# Side chain choices for a nanobody against a cytochrome b5 domain

Target, a eukaryotic cytochrome b5 heme-binding domain-containing protein: MEFTPAQLIQYNGTDPSKPIYVAIKGRVFDVTTGKSFYGPGGAYAMFAGKDASRALAKMSKNDDDVTPSLDGLTEKEMGVLSDWEKKFEAKYPVVGRVV

Starting nanobody, numbered sequentially along its chain: QVQLVETGGGLVQAGGSLRLSCAASGNDFSMYDYGWFRQAPGKQRELVAAIYLFDITNYADSVKGRFTISRDNTKGSVYLQMNSLKPEDTAVYYCAAKEGLVNPDGYYYWGRGTQVTVSS

All structures and binding effects here come from computation, not measurement.

## Step 1: F54H and V102L

In the binder's CDR2, F54 rests against target Y44, M46, F47, M59, S60 and K61. In CDR3, V102 touches target K87, F88, K91 and Y92. Should we expect F54H with V102L to leave binding intact, or change it?

Prediction: Change it, much for the worse.

No reliable pose emerges. Histidine may be too polar for this patch, or leucine too long. The starting design remains the best design so far.

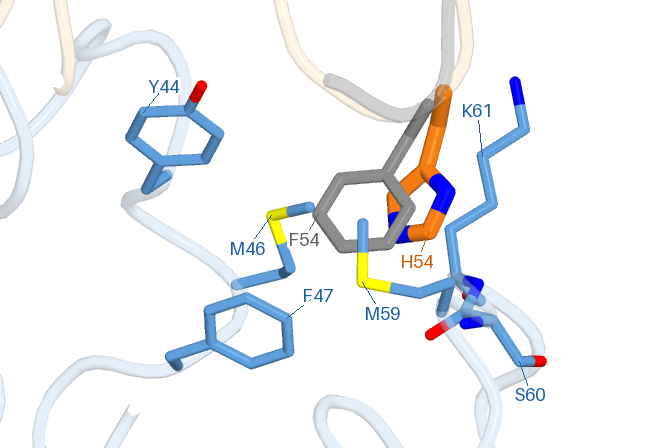
F54H laid onto the earlier pose, with the old side chain gray, the new one orange, and target residues including Y44, M46 and F47 blue. Only one of the repeated predictions is pictured each time, with dashes for its possible hydrogen bonds; the text goes by what most predictions agree on, which may be fewer bonds.

## Step 2: D33V and P104V

Binder D33, in CDR1, hydrogen-bonds to target Y44, while CDR3's P104 lies against target G34 and F37. Do D33V and P104V do anything to binding?

Prediction: Yes, they weaken it greatly.

The valines only graze target Y44 and F37. Valine's side chain cannot hydrogen-bond, and removing proline may relax the loop. Neither is kept.

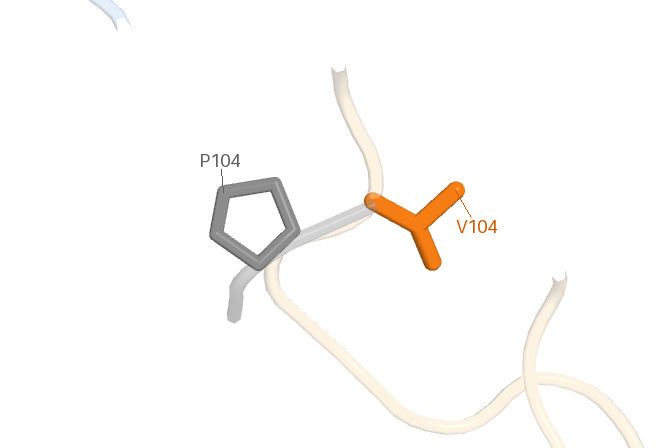
P104V, with the old binder laid onto the new pose.

## Step 3: Y52Q and L101W

CDR2's Y52 covers target F37, A43 and Y44. CDR3's L101 sits among target Y44, F47, L56, W84 and F88, its backbone hydrogen-bonded to Y38. Would Y52Q with L101W tighten or loosen the grip?

Prediction: Loosen it drastically.

The model cannot place this variant confidently, and it is dropped. Tryptophan may overfill the pocket, while glutamine gives up a flat packing surface.

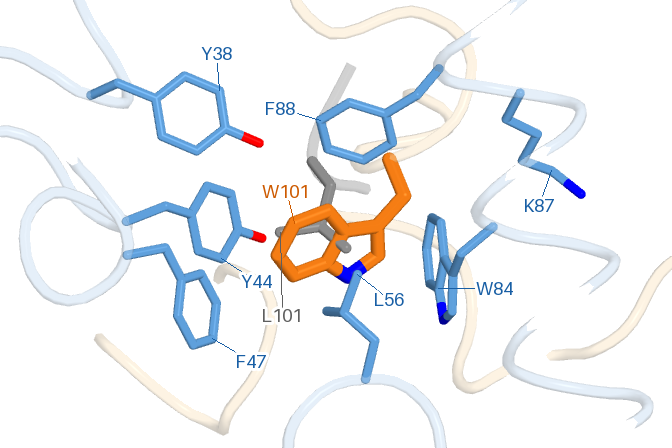
L101W laid onto the earlier pose, among target Y38, F47, W84 and F88.

## Step 4: L101M and P104M

Binder L101 occupies that aromatic pocket, and P104 meets target G34 and F37. Does methionine at both positions strengthen the hold?

Prediction: No, binding gets weaker.

M101 keeps leucine's partners and adds a backbone hydrogen bond to target Y92, while M104 reaches target T33, F37 and K91. These contacts do not explain the decline, though ordering two flexible chains may be costly. The starting design stays.

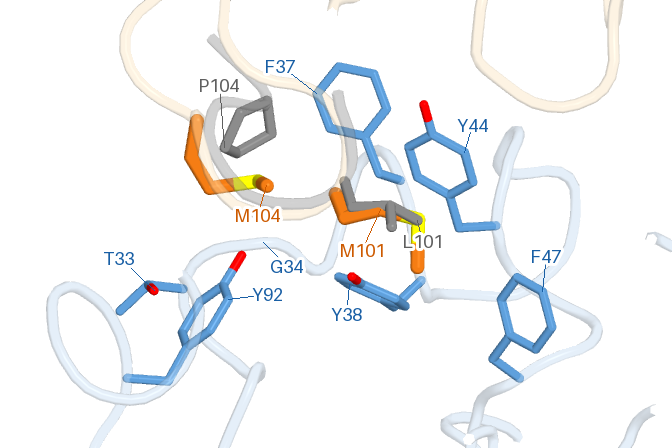
L101M and P104M near target T33, F37, Y38 and Y92.

## Step 5: I56F and G100F

CDR2's I56 touches target A43, and CDR3's G100 skims target Y44 and W84. Up, down or flat: where does binding go with I56F and G100F?

Prediction: Far down.

No dependable pose results, and both are discarded. Glycine may be needed where the loop has little room.

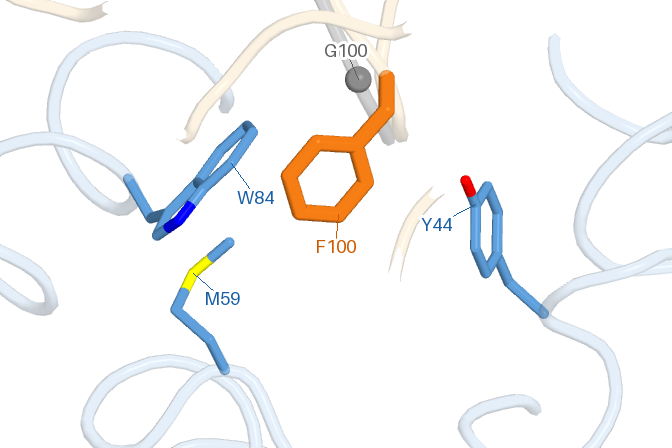
G100F beside target Y44, M59 and W84.

## Step 6: F54A and N103D

Binder F54 spans the patch around target M46 and M59, whereas CDR3's N103 only brushes target F37. Should we expect F54A with N103D to leave binding intact?

Prediction: No, it changes for the worse.

A54 retains only target S60 and K61, and D103 still brushes F37. Lost hydrophobic packing is the likelier cause. The pair is set aside.

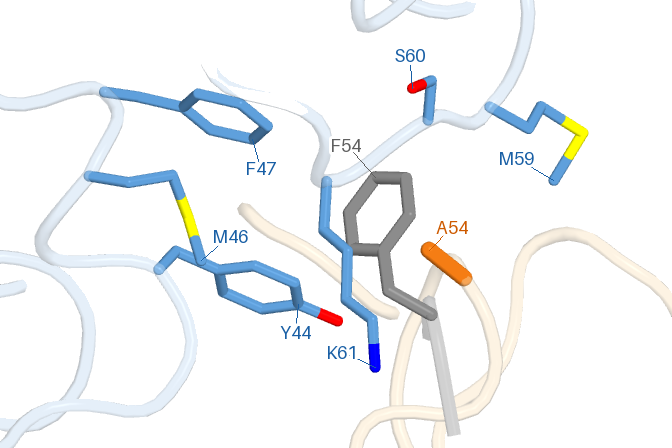
F54A facing target Y44, M46, F47 and M59.

## Step 7: Y52W and L101F

Binder Y52 lies on target F37, A43 and Y44, with L101 in the adjoining pocket. Do Y52W and L101F affect binding at all?

Prediction: Yes, they weaken it sharply.

F101 keeps the pocket contacts, but W52 loses target F37 and binder F54 loses target M46. The larger rings may displace their neighbours. Neither is retained.

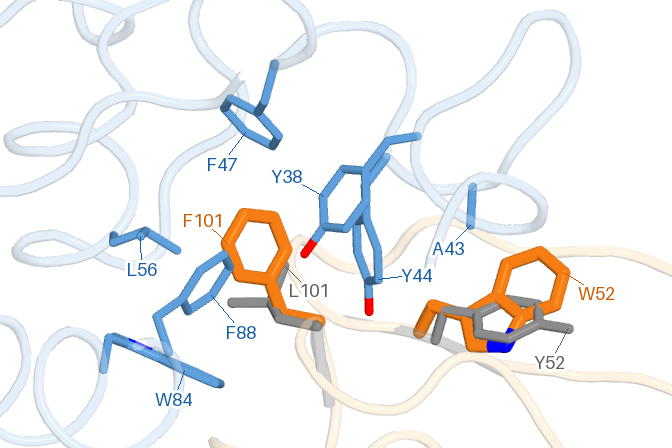
L101F and Y52W with target A43, Y44, W84 and F88.

## Step 8: D33E and N58K

Binder D33 hydrogen-bonds to target Y44, and CDR2's N58 has no lasting partner. Would D33E with N58K tighten or loosen the grip?

Prediction: Tighten it.

E33 keeps the bond and also presses against target Y44. K58 touches target A43 and hydrogen-bonds to the backbone of G41. Longer reach may outweigh two losses: binder L101's contact with target F47, and binder V102's backbone bond to target Y92. This becomes the best design so far.

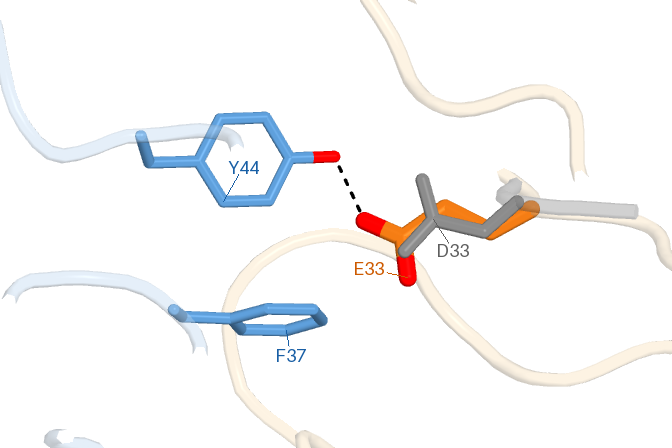
D33E beside target F37 and Y44.

## Step 9: E33D and V102T

Binder E33 bonds to and leans on target Y44, and V102 meets target K87, F88, K91 and Y92. Does E33D with V102T strengthen the hold?

Prediction: No, binding weakens.

D33 keeps only the hydrogen bond. T102 has valine's partners, but its hydroxyl may be unwelcome against their nonpolar surfaces. The step 8 design stands.

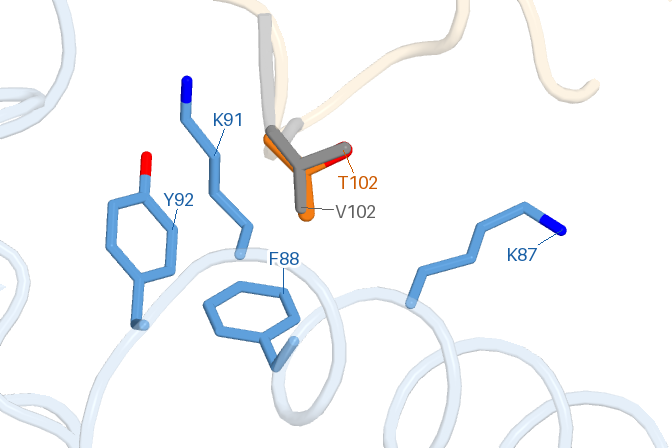
V102T among target K87, F88, K91 and Y92.

## Step 10: E33Q and F54L

Binder E33 and F54 both engage target Y44, with F54 also covering M46. Up, down or flat for E33Q with F54L?

Prediction: Steeply down.

Q33 loses the hydrogen bond, and L54 misses both target residues. This suggests that Y44 favors a charged acceptor, a neighbouring ring, or both. The changes are dropped.

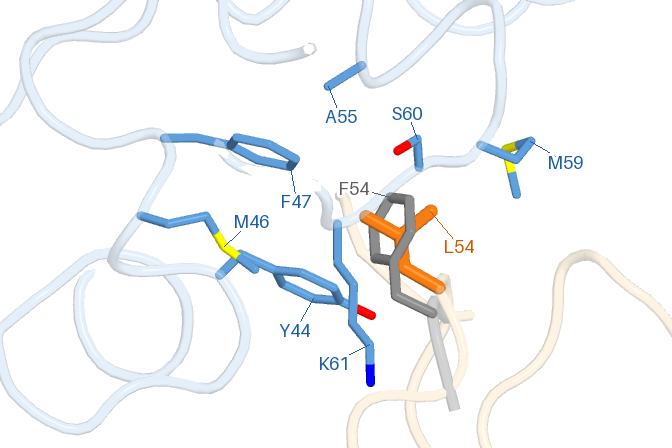
F54L near target Y44, M46, F47 and M59.

## Step 11: L101F and P104L

Binder L101 contacts target Y38, Y44, L56, W84 and F88, while P104 rests on G34 and F37. Should we expect L101F with P104L to preserve binding or alter it?

Prediction: Alter it, much for the worse.

F101 retains only target W84, and L104 finds no stable partner. CDR3 apparently seats poorly, and binder K58 also loses its contacts. Neither change stays.

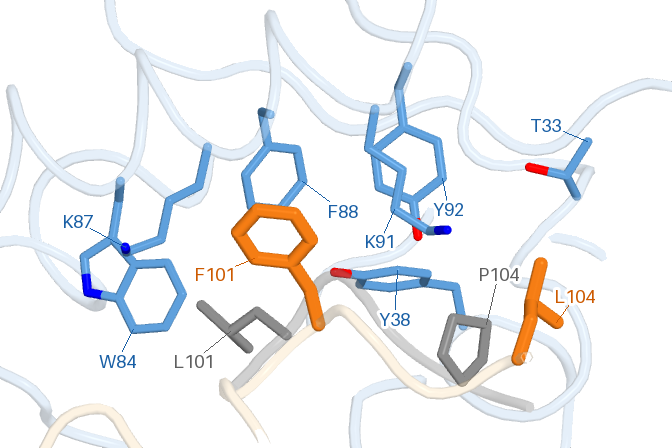
L101F and P104L with target Y38, W84, F88 and Y92.

## Step 12: K98R and P104W

CDR3's K98 hardly reaches target F37, while P104 touches both G34 and F37. Do K98R and P104W do anything to binding?

Prediction: Yes, they strengthen it.

R98 settles against target F37, and W104 spreads across T33, G34, F37, K91 and Y92. Binder D105 gains a salt bridge to target K91, and binder L101 a backbone bond to target Y92. Both new side chains have flat faces that probably suit this aromatic surface, though their shares cannot be separated. This is now the best design so far.

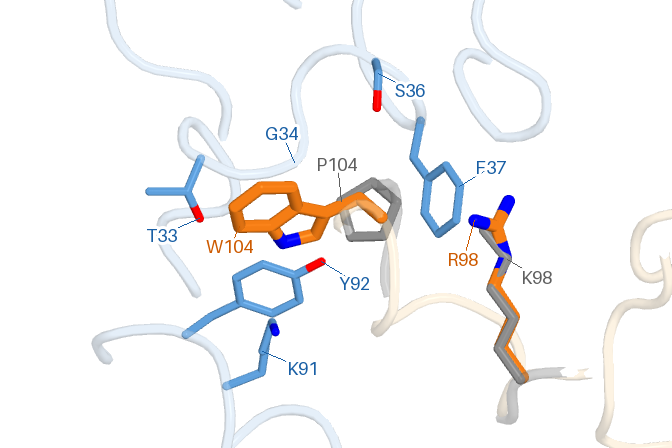
P104W and K98R beside target T33, F37, K91 and Y92.

## Step 13: Y52I and I56V

Binder Y52 now touches target A43 and Y44, and I56 touches A43. Would Y52I with I56V tighten or loosen the grip?

Prediction: Loosen it considerably.

I52 reaches only target A43, while binder V56 and K58 lack steady partners. Smaller side chains seem to leave CDR2 undersupported. The step 12 design stands.

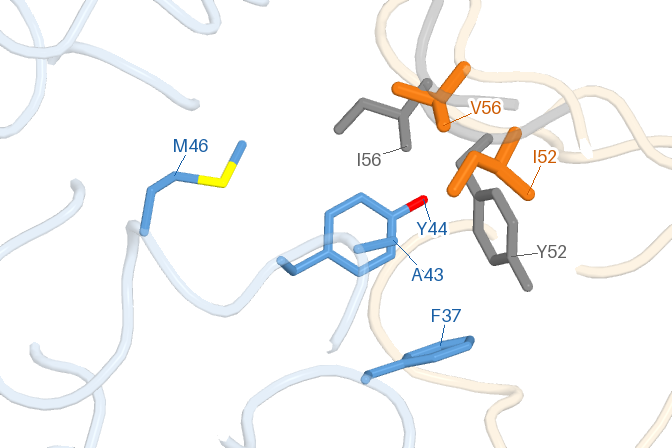
Y52I and I56V near target A43 and Y44.

## Step 14: Y52R and F54L

The rings of binder Y52 and F54 both meet target Y44. Does Y52R with F54L strengthen the hold?

Prediction: No, binding gets much weaker.

R52 keeps only target A43, and L54 only M59, S60 and K61. Neither reaches Y44, suggesting that aromatic packing matters here. Both are discarded.

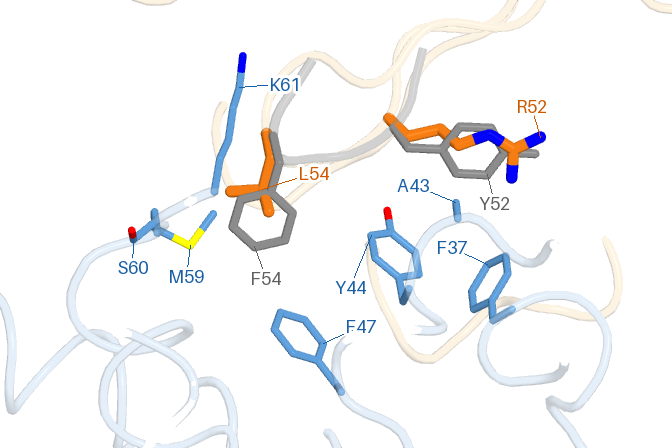
F54L and Y52R around target A43, Y44 and M59.

## Step 15: F54K and I56T

Binder F54 covers the patch containing target M46 and F47, and I56 meets A43. Up, down or flat for F54K with I56T?

Prediction: Far down.

The pose becomes uncertain, and the variant is dropped. Lysine would bring positive charge to a largely hydrophobic site beside target K61, while threonine removes nonpolar surface.

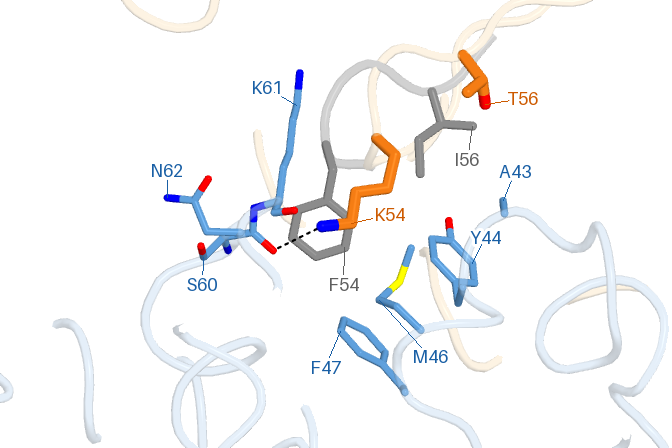
F54K and I56T near target A43, M46, F47 and K61.

## Step 16: L101I and V102I

Binder L101 reaches target L56 and bonds through its backbone to Y38 and Y92, while V102 touches target K87, F88, K91 and Y92. Should we expect two isoleucines to leave binding intact?

Prediction: No, it changes greatly for the worse.

I101 loses target L56 and the Y92 bond, and I102 keeps only K87. Shape evidently counts alongside hydrophobicity. Neither is kept.

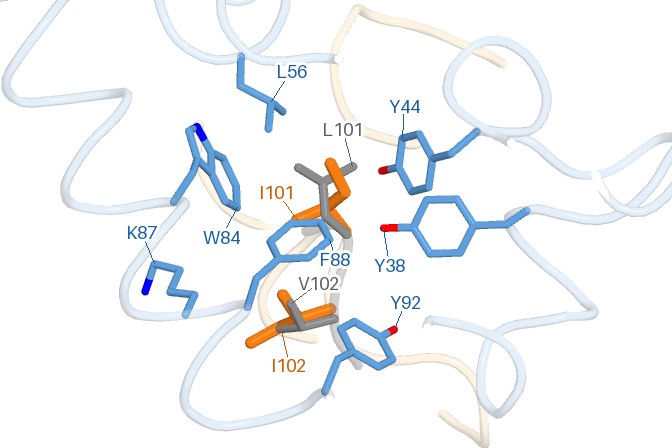
L101I and V102I among target L56, K87, F88 and Y92.

## Step 17: L53W and K58W

CDR2's L53 nestles against target Y44, M59 and W84, its backbone bonded to Y44. Binder K58 engages target G41 and A43. Do L53W and K58W affect binding?

Prediction: Yes, they weaken it severely.

No convincing pose is found, and the pair is dropped. W53 may be too bulky, and W58 may be unable to reproduce lysine's hydrogen bond.

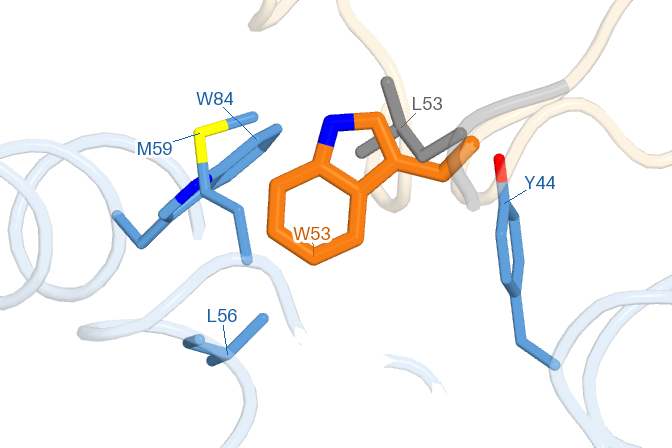
L53W beside target Y44, L56, M59 and W84.

## Step 18: I56L and L101Y

Binder I56 touches target A43, and L101 fills the pocket by target W84 and F88. Would I56L with L101Y tighten or loosen the grip?

Prediction: Loosen it greatly.

The model offers no trustworthy placement. Tyrosine may crowd the pocket and bury a hydroxyl, although I56L could contribute. The step 12 design remains.

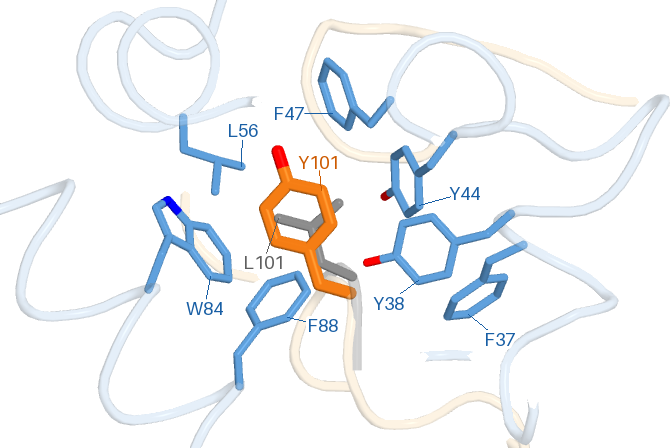
L101Y among target Y38, F47, W84 and F88.

## Step 19: E33D and N103D

Binder E33 bonds to and leans on target Y44, while N103 grazes target F37 and K91. Does E33D with N103D strengthen the hold?

Prediction: Yes, it strengthens binding.

D33 keeps the hydrogen bond, and D103 still only grazes its neighbours. Binder E99 forms a salt bridge with target K87, and binder L101 adds packing against target Y38 and F47. Negative charge near target K91 may help. Each change has also appeared in a losing pair, so the credit is uncertain. Both are kept.

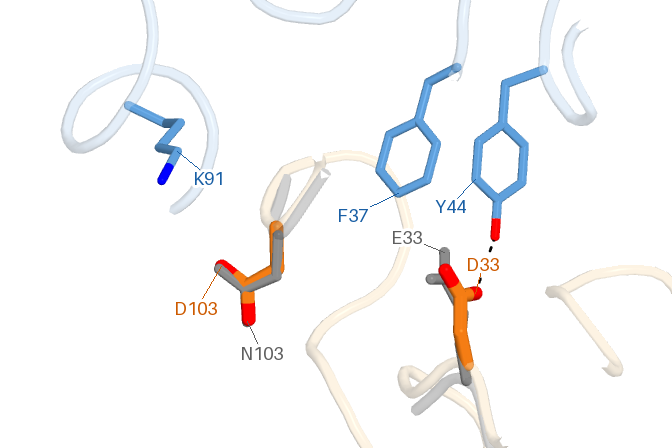
E33D and N103D with target F37, Y44 and K91.

## What the predictions favor

The step 19 design is the best overall. It differs from the start by N58K, K98R, N103D and P104W, and is predicted to bind far better, with a confidently modelled interface.

Final nanobody: QVQLVETGGGLVQAGGSLRLSCAASGNDFSMYDYGWFRQAPGKQRELVAAIYLFDITKYADSVKGRFTISRDNTKGSVYLQMNSLKPEDTAVYYCAAREGLVDWDGYYYWGRGTQVTVSS

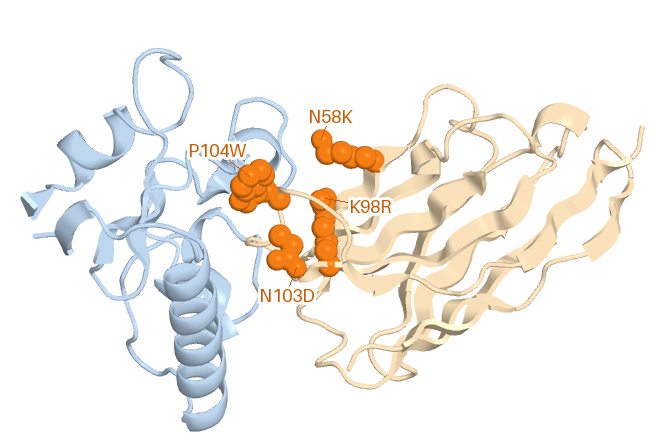
The final complex, with the target pale blue, the binder pale orange and side chains that differ from the start as orange spheres.

The predictions favor a closely fitted hydrophobic core, though paired changes leave each individual preference an inference. Binder L101 suits the aromatic pocket, with compact V102 beside it and glycine at 100. Around target Y44, they favor rings at binder 52 and 54, leucine at 53 and an acid at 33, with isoleucine at 56 against target A43.

At the edges, they favor binder K58 reaching target G41, the flat faces of binder R98 and W104 on target F37, and acids at binder 99, 103 and 105 near target K87 and K91. They argue against rings or altered branching at binder 101, added bulk at 53 or 100, polar replacements at 54 or 102, and losing the ring at 52 or 54 or the charge at 33.